Side-chain swaps in a nanobody against the UPF0102 protein ENS81_13935

The target, UPF0102 protein ENS81_13935 from a Planctomycetota bacterium (possibly one domain of it): MKLSAKARAAEDAAADFLRRRGYKIAQRNFATRLGEIDIVALDDAMVVFVEVKSRSADDFGAPEVAVDKAKRARLRRVAQLFLERHNLTDMPCRFDVIALTRAPSGEGWDIELFQDAF

The starting nanobody: QVQLQESGGGLVQPGGSLRLSCTASESMSGFLYMGWYRQISGKERELVARIYIFIDGTDYSDSVKGRFTITRDNTKNTVYLQMNSLKRGDTAVYYCNARLSRNLVLEDIWGQGTQVTVSS

Folding the sequences together gives this model.
Amino acid sequence: MKLSAKARAAEDAAADFLRRRGYKIAQRNFATRLGEIDIVALDDAMVVFVEVKSRSADDFGAPEVAVDKAKRARLRRVAQLFLERHNLTDMPCRFDVIALTRAPSGEGWDIELFQDAF
Amino acid sequence: QVQLQESGGGLVQPGGSLRLSCTASESMSGFLYMGWYRQISGKERELVARIYIFIDGTDYSDSVKGRFTITRDNTKNTVYLQMNSLKRGDTAVYYCNARLSRNLVLEDIWGQGTQVTVSS
């Protein structure tokens, strides 16, 4: 529902990174009773559903990028609701994961994009 | 099958304005974008402007940025291209385009084209 200040900063950084890579952001925080998708975007003609993963400044190491089977199934159902709401069910789509690790300075992020992650 | 109907072309003096319209024969809901390409005589067809249907987004070629504006009216299944400060180099056939998907296959639909002539 509401994001903490740190979670909001990570998602803002993710959105900016995606825009620099040529994505167009369609919606952030698409929420349903089944769950939520952090970012919905376009990469050219592909509808992309993006999961944002981050680690705090006190937690060294890359964030876990894996999305377990149950969560993948739930995200696919939420994505389907987005596609239906916008009459996009005939559009190609994929799921990306964007991993953000707080930079050692505590300012900024080390960002890695995993396209077609699941 | 989606059909696109263009209107609004014609003859105009340099510095003048024209507005092109393009109406789709069915709902634009579900299209990726609609827009305009042009073919200047002796050259390949090039993007002019496009407007995305389910997001707030437009693309303009550098040669028209600041002079042309694309807008849409979803209730009329119509996009408009307002063309201001026209130059002789804008003379071309302008083609409406829609990009959509059917069964996960992306398609481009094209109008018949409308002539824009900028001449004194």
């Amino acid at each position: 529902m509401k994001l903490s200040a740190k979670a909001r900063a990570a998602e803002d950084a993710a959105a900016d990174f995606l825009r620099r890579r040529g994505y167009k952001i369609a919606q952030r925080n698409f929420a349903t009773r089944l769950g939520e998708i952090d970012i919905v975007a376009l990469d050219d003609a592909m509808v992309v559903f993006v999961e944002v993963k981050s680690r705090s400044a006190d937690d060294f190491g890359a964030p876990e990028v894996a999305v377990d089977k149950a969560k993948r199934a739930r995200l696919r159902r939420v994505a389907q609701l987005f596609l239906e709401r916008h009459n996009l069910t005939d559009m190609p789509c994929r799921f990306d994961v964007i991993a953000l690790t707080r930079a050692p300075s505590g300012e900024g992020w080390d960002i890695e994009l995993f396209q077609d992650a699941f | 099958q989606v059909q696109l109907q263009e209107s609004g072309g014609g003859l105009v003096q340099p510095g003048g304005s024209l507005r092109l319209s393009c109406t789709a024969s069915e709902s634009m809901s579900g299209f990726l974008y609609m827009g305009w390409y042009r073919q200047i005589s002796g050259k390949e067809r090039e993007l002019v402007a496009r407007i995305y249907i389910f997001i707030d987004g437009t693309d303009y070629s550098d040669s028209v940025k600041g002079r042309f504006t694309i807008t849409r009216d979803n209730t009329k299944n119509t996009v408009y291209l307002q063309m201001n400060s026209l130059k002789r180099g804008d003379t071309a056939v302008y083609y409406c385009n829609a990009r959509l998907s059917r069964n996960l296959v992306l398609e481009d639909i094209w109008g018949q084209g409308t002539q824009v002539t900028v001449s004194s």

The site combined strand residues of the target (Lys24, Ile25, Ala26, Leu42), helical residues (Phe82, His86) and loop residues (Asp44, Ala45, Asn87, Leu88, Asp90, Met91, Pro92). It offered a largely nonpolar surface along with several charged groups. Both chains are numbered sequentially, without an antibody numbering scheme.

At the start, the nanobody's CDR1 loop placed Leu32 against the target's Leu42, Ala45 and Met91, while Ser29 hydrogen-bonded to Asn87. In CDR2, Tyr52, Phe54 and Ile55 covered the strand residues, and Asp59 formed a salt bridge with the target's Lys24. CDR3 met the target's loops through Ser101, Leu104 and Leu106.

Every structure and every effect on binding here was computed from a predicted model of the interface, and none was measured. Each candidate was compared with the parent, meaning the best design up to that point. Swapped residues always belong to the nanobody.

Candidate 1. Ile55→Met, in CDR2, was predicted to boost binding. Isoleucine had rested against the target's Lys24 and Ala26, and methionine kept those neighbors while also reaching Leu42. Its longer, unbranched side chain probably followed the strand surface more easily than a stiff, branched one could. This candidate became the parent.

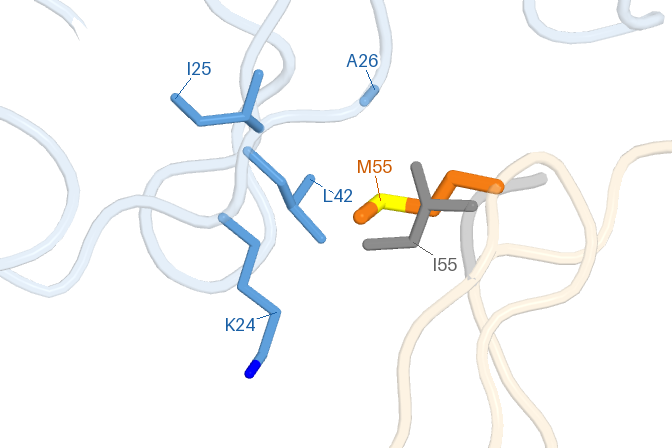
Ile55→Met beside the target's Lys24, Ile25, Ala26 and Leu42, with the old side chain in gray, the new one in orange and target residues in blue. Dashes in these pictures mark polar contacts in a single prediction; the discussion ignores those that don't recur across predictions.

Candidate 2. Three CDR3 swaps, Ser101→Gly, Leu104→Gly and Leu106→Ala, together gave a predicted boost in binding. Position 101 lost its hydrogen bond to the backbone of the target's Asp90, and position 104 gave up its packing against Asp90 and Met91. Position 106 withdrew from Ala45 and Met91 but still met Pro92. The main-chain hydrogen bond between position 104 and Asp90 survived, since it needs no side chain. Smaller residues may have let the loop settle with less strain, although no single swap could be credited. All three were carried forward.

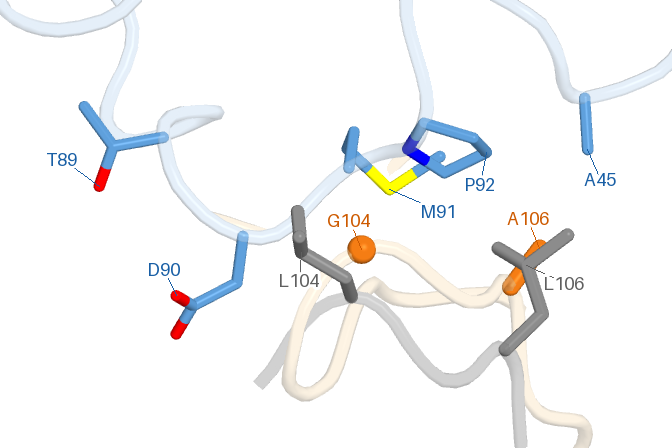
Leu104→Gly and Leu106→Ala near the target's Ala45, Asp90, Met91 and Pro92.

Candidate 3. Leu32→Pro in CDR1, Phe54→Leu in CDR2 and Gly101→Tyr in CDR3 were predicted to diminish binding sharply. The nanobody could no longer be placed reliably on the target. In the parent, Leu32 had covered the target's Leu42, Ala45 and Met91, while Phe54 had lain among Ala26, Leu42, Phe82, His86 and Leu88. Disturbing both nonpolar anchors was a plausible cause, but the added bulk at 101 could also have contributed. The parent was kept.

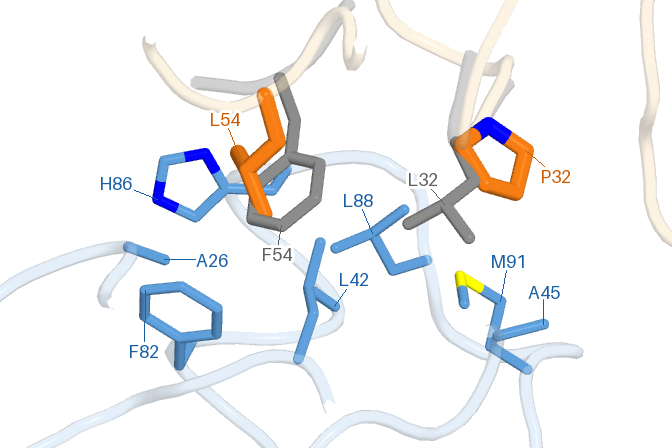
Phe54→Leu and Leu32→Pro among the target's Ala26, Leu42, Ala45, Phe82, His86, Leu88 and Met91.

Candidate 4. With Ser29→Asn, Tyr52→Val and Gly101→Trp, one swap in each CDR, binding was predicted to diminish greatly. Asn29 did not keep the hydrogen bond to the target's Asn87, and Val52 met Ala26 in place of Lys24 and Leu42. Trp101 lay against Ala45, Met91 and Pro92 and hydrogen-bonded to Asp90, but the whole nanobody sat differently. Its Tyr33 and Arg50 moved onto the target, while Leu32 and Met55 left the target's Leu42 and Asp59 lost its salt bridge. The new contacts apparently did not make up for the old arrangement, and the swaps were dropped.

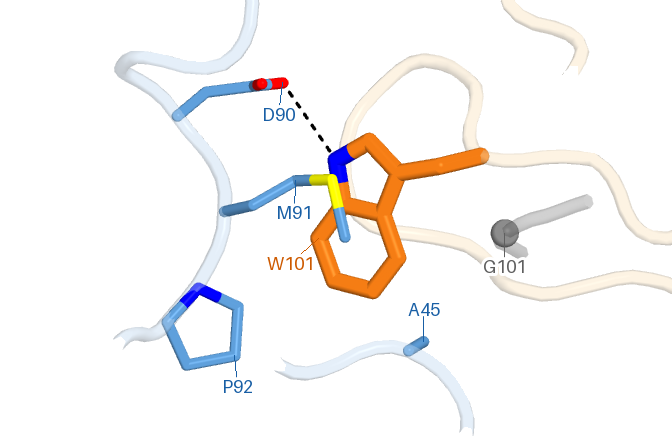
Gly101→Trp beside the target's Ala45, Asp90, Met91 and Pro92, with the parent laid onto the candidate's pose.

Candidate 5. Val105→Pro, in CDR3, was predicted to diminish binding severely. Valine had only grazed the target's Asp90 and Pro92, yet the candidate yielded no dependable model of the complex. Proline restricts the backbone and lacks an amide hydrogen, so it may have distorted the loop next to Gly104 and its bond to the target. Val105 stayed.

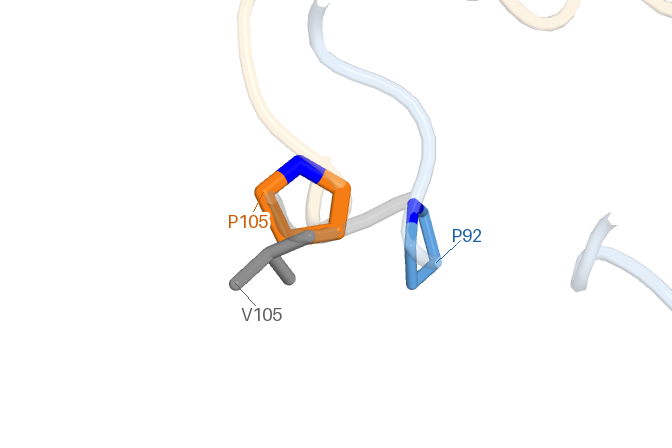
Val105→Pro next to the target's Pro92.

Candidate 6. Gly101→Trp on its own was predicted to diminish binding. Where glycine had hardly met the target, the indole ring pressed against Ala45, Asp90, Met91 and Pro92, and the nanobody's Met55 regained contact with the target's Lys24. However, Gly104 lost its main-chain bond to Asp90, and Ala106 came away from Pro92. The ring seemed to win its contacts by displacing the rest of CDR3. The loss was milder than in candidate 4, suggesting that the other swaps there had added to the harm. The parent remained.

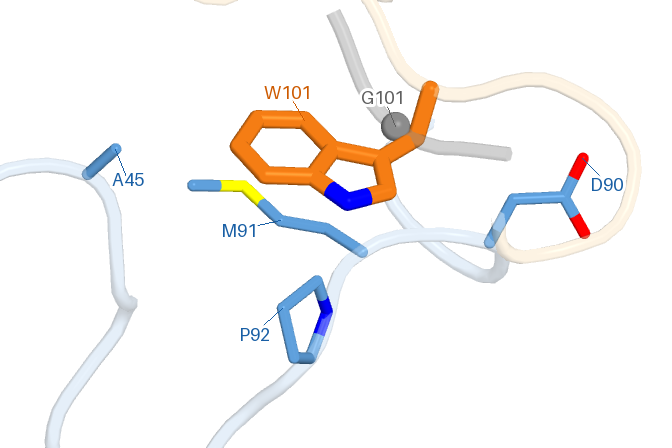
Gly101→Trp with the target's Ala45, Asp90, Met91 and Pro92.

Candidate 7. Phe54→Val and Asp59→Thr in CDR2, with Gly104→Thr in CDR3, were predicted to diminish binding heavily. No trustworthy placement emerged. The swaps removed the aromatic ring from its nonpolar pocket, took away the charge that paired with the target's Lys24, and put a branched residue where the backbone bonded to Asp90. Any of these might have mattered, and none was kept.

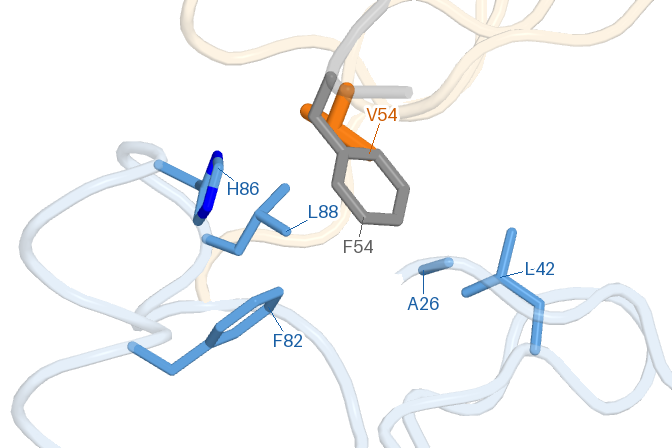
Phe54→Val among the target's Ala26, Leu42, Phe82, His86 and Leu88, with the candidate laid onto the parent's pose.

Candidate 8. Arg102→Tyr, in CDR3, was predicted to leave binding essentially unchanged. Both residues only brushed the target's Asp90. Exchanging a positive charge for an aromatic ring to so little effect suggested that this side chain contributed little. The parent kept its arginine.

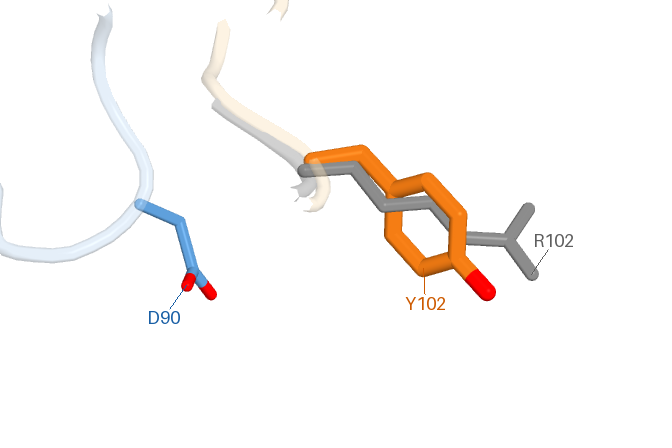
Arg102→Tyr near the target's Asp90.

Candidate 9. For Met55→Leu, the prediction was greatly diminished binding. Methionine had lain against the target's Ala26 and Leu42, whereas with leucine the nanobody's position became uncertain. The two residues are similar in size and both nonpolar, so shape was the likelier issue: leucine forks where methionine continues as a slim chain. Met55 was retained.

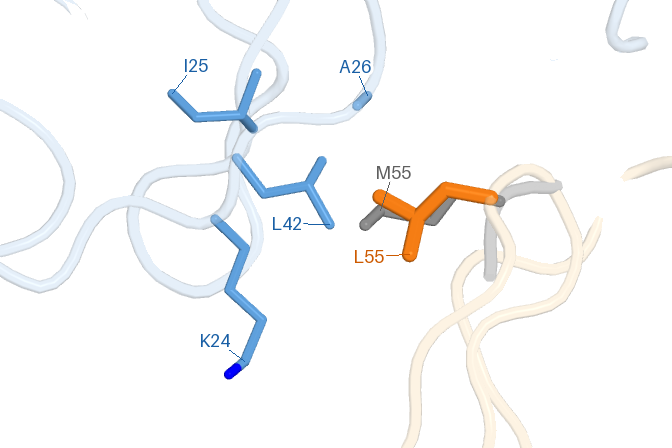
Met55→Leu beside the target's Lys24, Ile25, Ala26 and Leu42.

Candidate 10. Leu32→Asp, in CDR1, was also predicted to diminish binding steeply, and it left no reliable bound arrangement. Leucine had filled the space between the target's Leu42, Ala45 and Met91. A carboxylate there would have had to shed water without finding a positive partner, and the target's nearby Asp44 may have repelled it. The swap was discarded.

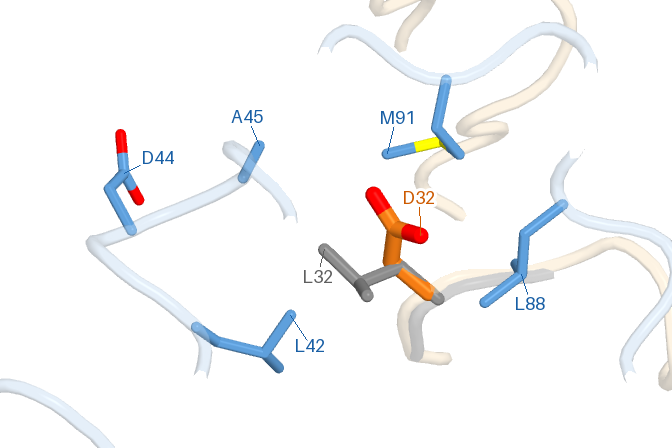
Leu32→Asp among the target's Leu42, Asp44, Ala45, Leu88 and Met91, with the candidate laid onto the parent's pose.

Candidate 11. Gly30→Arg, in CDR1, was predicted to boost binding. Glycine had skimmed the target's His86, Asn87 and Leu88, whereas arginine reached Asp90 and formed a salt bridge. The nanobody's Arg99 also paired with the target's Asp44 and settled against Ala45. Ser29 lost its hydrogen bond to Asn87, and Met55 traded Leu42 for Lys24. The new charge pairs on the acidic loops probably outweighed these losses, and this candidate became the parent.

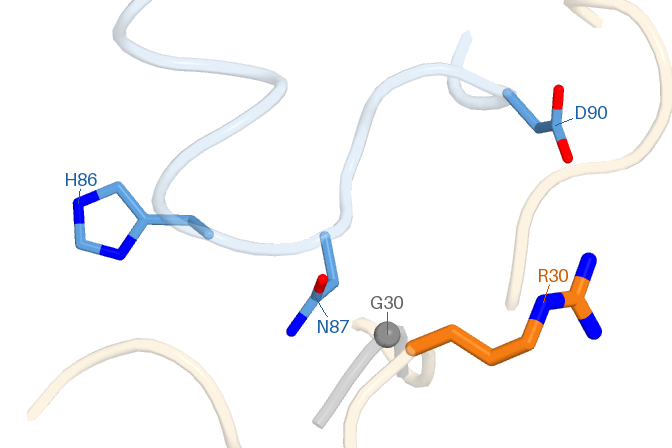
Gly30→Arg with the target's His86, Asn87 and Asp90.

Candidate 12. Gly101→Val, Gly104→Met and Ala106→Val, all in CDR3, were together predicted to diminish binding by a wide margin. Val101 met the target's Met91, and Met104 kept the main-chain bond while spreading over Asp90, Met91 and Pro92. Val106, however, left Pro92 and only grazed Ala45. Elsewhere in the nanobody, Arg30 lost its salt bridge and Arg99 came off Ala45. As in candidate 6, added bulk in CDR3 seemed to cost more than it gained, so the parent stood.

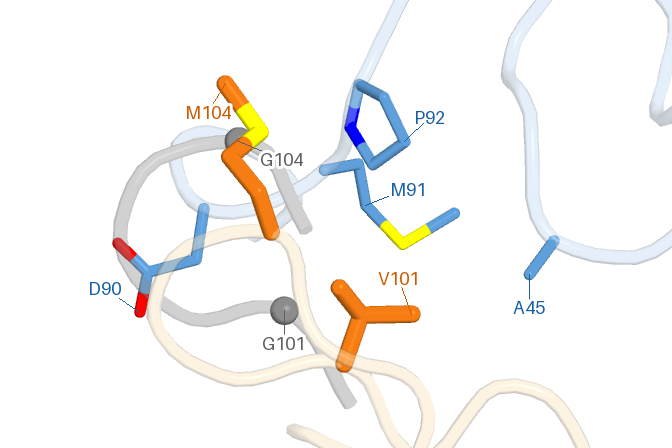
Gly104→Met and Gly101→Val near the target's Ala45, Asp90, Met91 and Pro92.

Candidate 13. Phe54→Val, now made alone, was predicted to diminish binding drastically. The complex could not be modelled with confidence. Valine was presumably too short to span the target's Ala26, Leu42, Phe82, His86 and Leu88 as the ring had. This swap could therefore have been enough to explain candidate 7, which left the importance of Asp59 unsettled. Phe54 stayed.

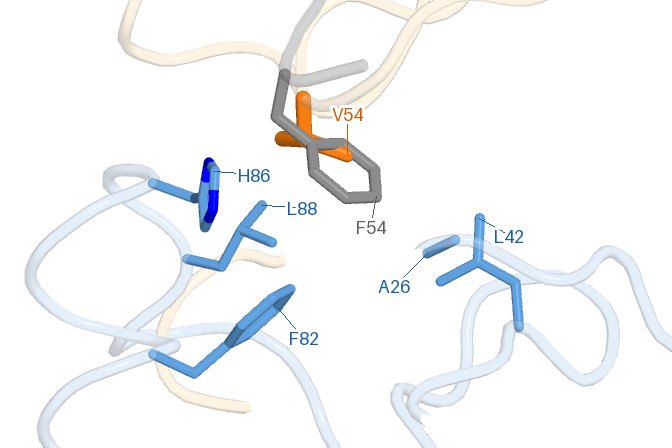
Phe54→Val beside the target's Ala26, Leu42, Phe82, His86 and Leu88, with the candidate laid onto the parent's pose.

Candidate 14. Phe54→Tyr was likewise predicted to diminish binding greatly, again without a credible placement. Tyrosine preserved the ring and added only a hydroxyl, which may have been crowded or left without a partner among the target's Leu42, Phe82 and Leu88. Together with the valine result, this suggested a pocket closely matched to phenylalanine. The parent was unchanged.

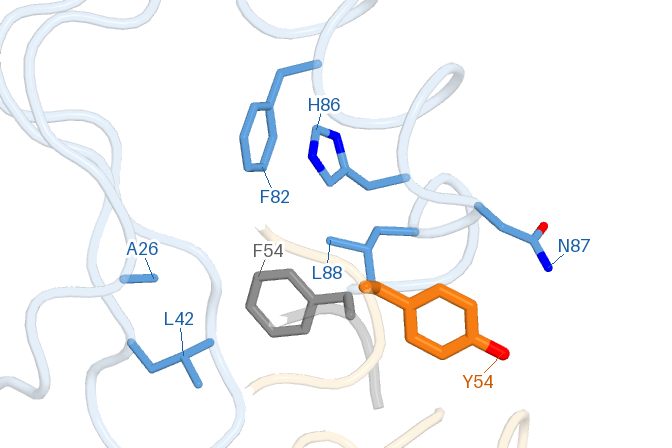
Phe54→Tyr among the target's Ala26, Leu42, Phe82, His86, Asn87 and Leu88.

Candidate 15. Met28→Ile and Phe31→Tyr in CDR1, with Gly57→Ser in CDR2, were predicted to boost binding. Neither CDR1 position held a lasting contact with the target before or after. Ser57 hydrogen-bonded to the target's Lys24, which glycine had scarcely reached, while Met55 lost its contact with that lysine. The new bond was the most visible explanation, but an effect of the CDR1 swaps on loop shape could not be excluded. All three entered the parent.

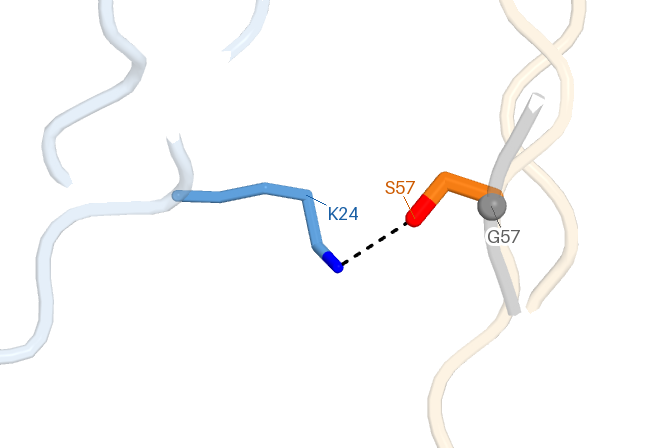
Gly57→Ser next to the target's Lys24.

Candidate 16. Met55→Ala was predicted to diminish binding markedly. Alanine made only glancing contact with the target's Ala26 and Gln27, and the nanobody moved on the site. Its Tyr33 came against the target's Lys24 and Leu42, but Leu32 left Ala45 and Met91, and Ser57 lost its hydrogen bond. The nanobody's Arg50 also ended up near Lys24, bringing like charges together. Methionine had apparently helped to set the orientation of the whole interface, and it was kept.

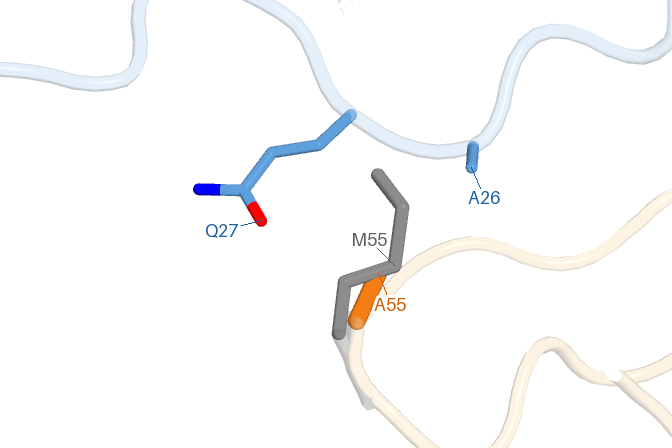
Met55→Ala near the target's Ala26 and Gln27, with the parent laid onto the candidate's pose.

Candidate 17. Ala106→Tyr, in CDR3, brought a large predicted drop in binding. Alanine had touched just the target's Pro92, while tyrosine also covered Met46 and Met91 and hydrogen-bonded to the backbone of Ala45. The nanobody's Tyr33 reached Ala45 too, but Leu32 separated from Leu42, and Arg99 lost both Asp44 and Ala45. The ring probably intruded where Arg99 had been accommodated. Ala106 remained.

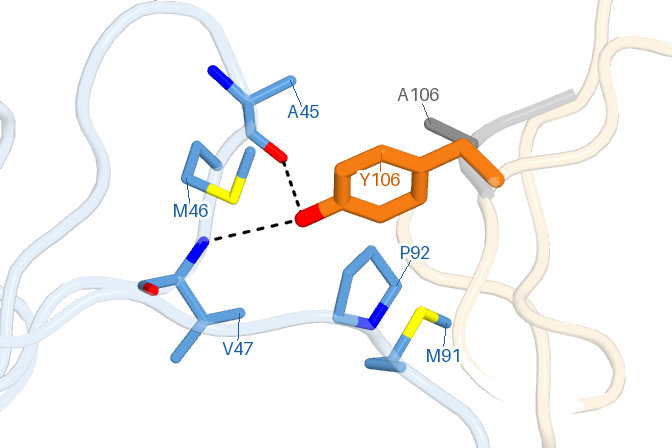
Ala106→Tyr with the target's Ala45, Met46, Val47, Met91 and Pro92.

Candidate 18. Met55→Tyr was predicted to diminish binding substantially. Tyrosine rested against the target's Ala26 just as methionine had, so the contacts did not explain the result. A rigid ring may simply have fitted less well than a flexible chain. The swap was not adopted.

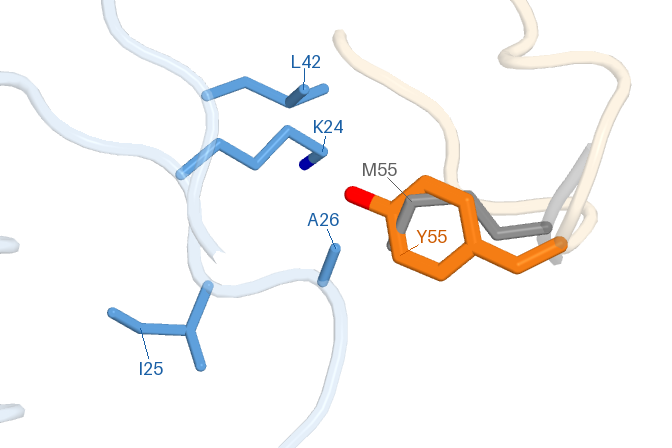
Met55→Tyr beside the target's Lys24, Ile25, Ala26 and Leu42.

The best design overall was candidate 15, which had a confidently modelled interface and was predicted to bind far better than the starting nanobody. It carried Met28→Ile, Gly30→Arg, Phe31→Tyr, Ile55→Met, Gly57→Ser, Ser101→Gly, Leu104→Gly and Leu106→Ala.

Its sequence: QVQLQESGGGLVQPGGSLRLSCTASESISRYLYMGWYRQISGKERELVARIYIFMDSTDYSDSVKGRFTITRDNTKNTVYLQMNSLKRGDTAVYYCNARLGRNGVAEDIWGQGTQVTVSS

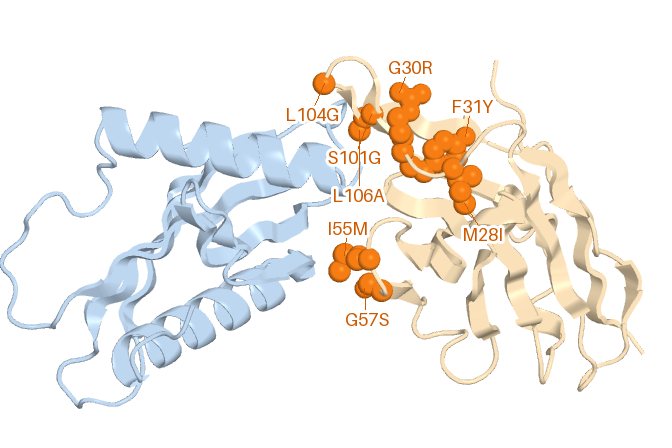
The whole final complex, with the target in pale blue, the nanobody in pale orange and the side chains that differ from the start as orange spheres.

Against this target, the predictions favored a closely fitted nonpolar core. The nanobody's Phe54 occupied the pocket formed by the target's Ala26, Leu42, Phe82, His86 and Leu88, and Leu32 covered Leu42, Ala45 and Met91. Position 55, over the target's Ala26, did best with slender, flexible methionine, ahead of branched, small or aromatic residues. Tyr52 lay against the target's Lys24 and Leu42, though it was never varied alone.

Around that core, the predictions favored partners for the target's charges: Arg30 for Asp90, Arg99 for Asp44, and Ser57 and Asp59 for Lys24. In CDR3 they favored small residues at 101, 104 and 106, with the backbones of Arg102 and Gly104 hydrogen-bonded to the target's Asp90 and Ala106 resting on Pro92. They argued against a negative charge at 32, a smaller or hydroxyl-bearing residue at 54, proline at 105, and bulky CDR3 side chains that gained contacts of their own while displacing those of their neighbors.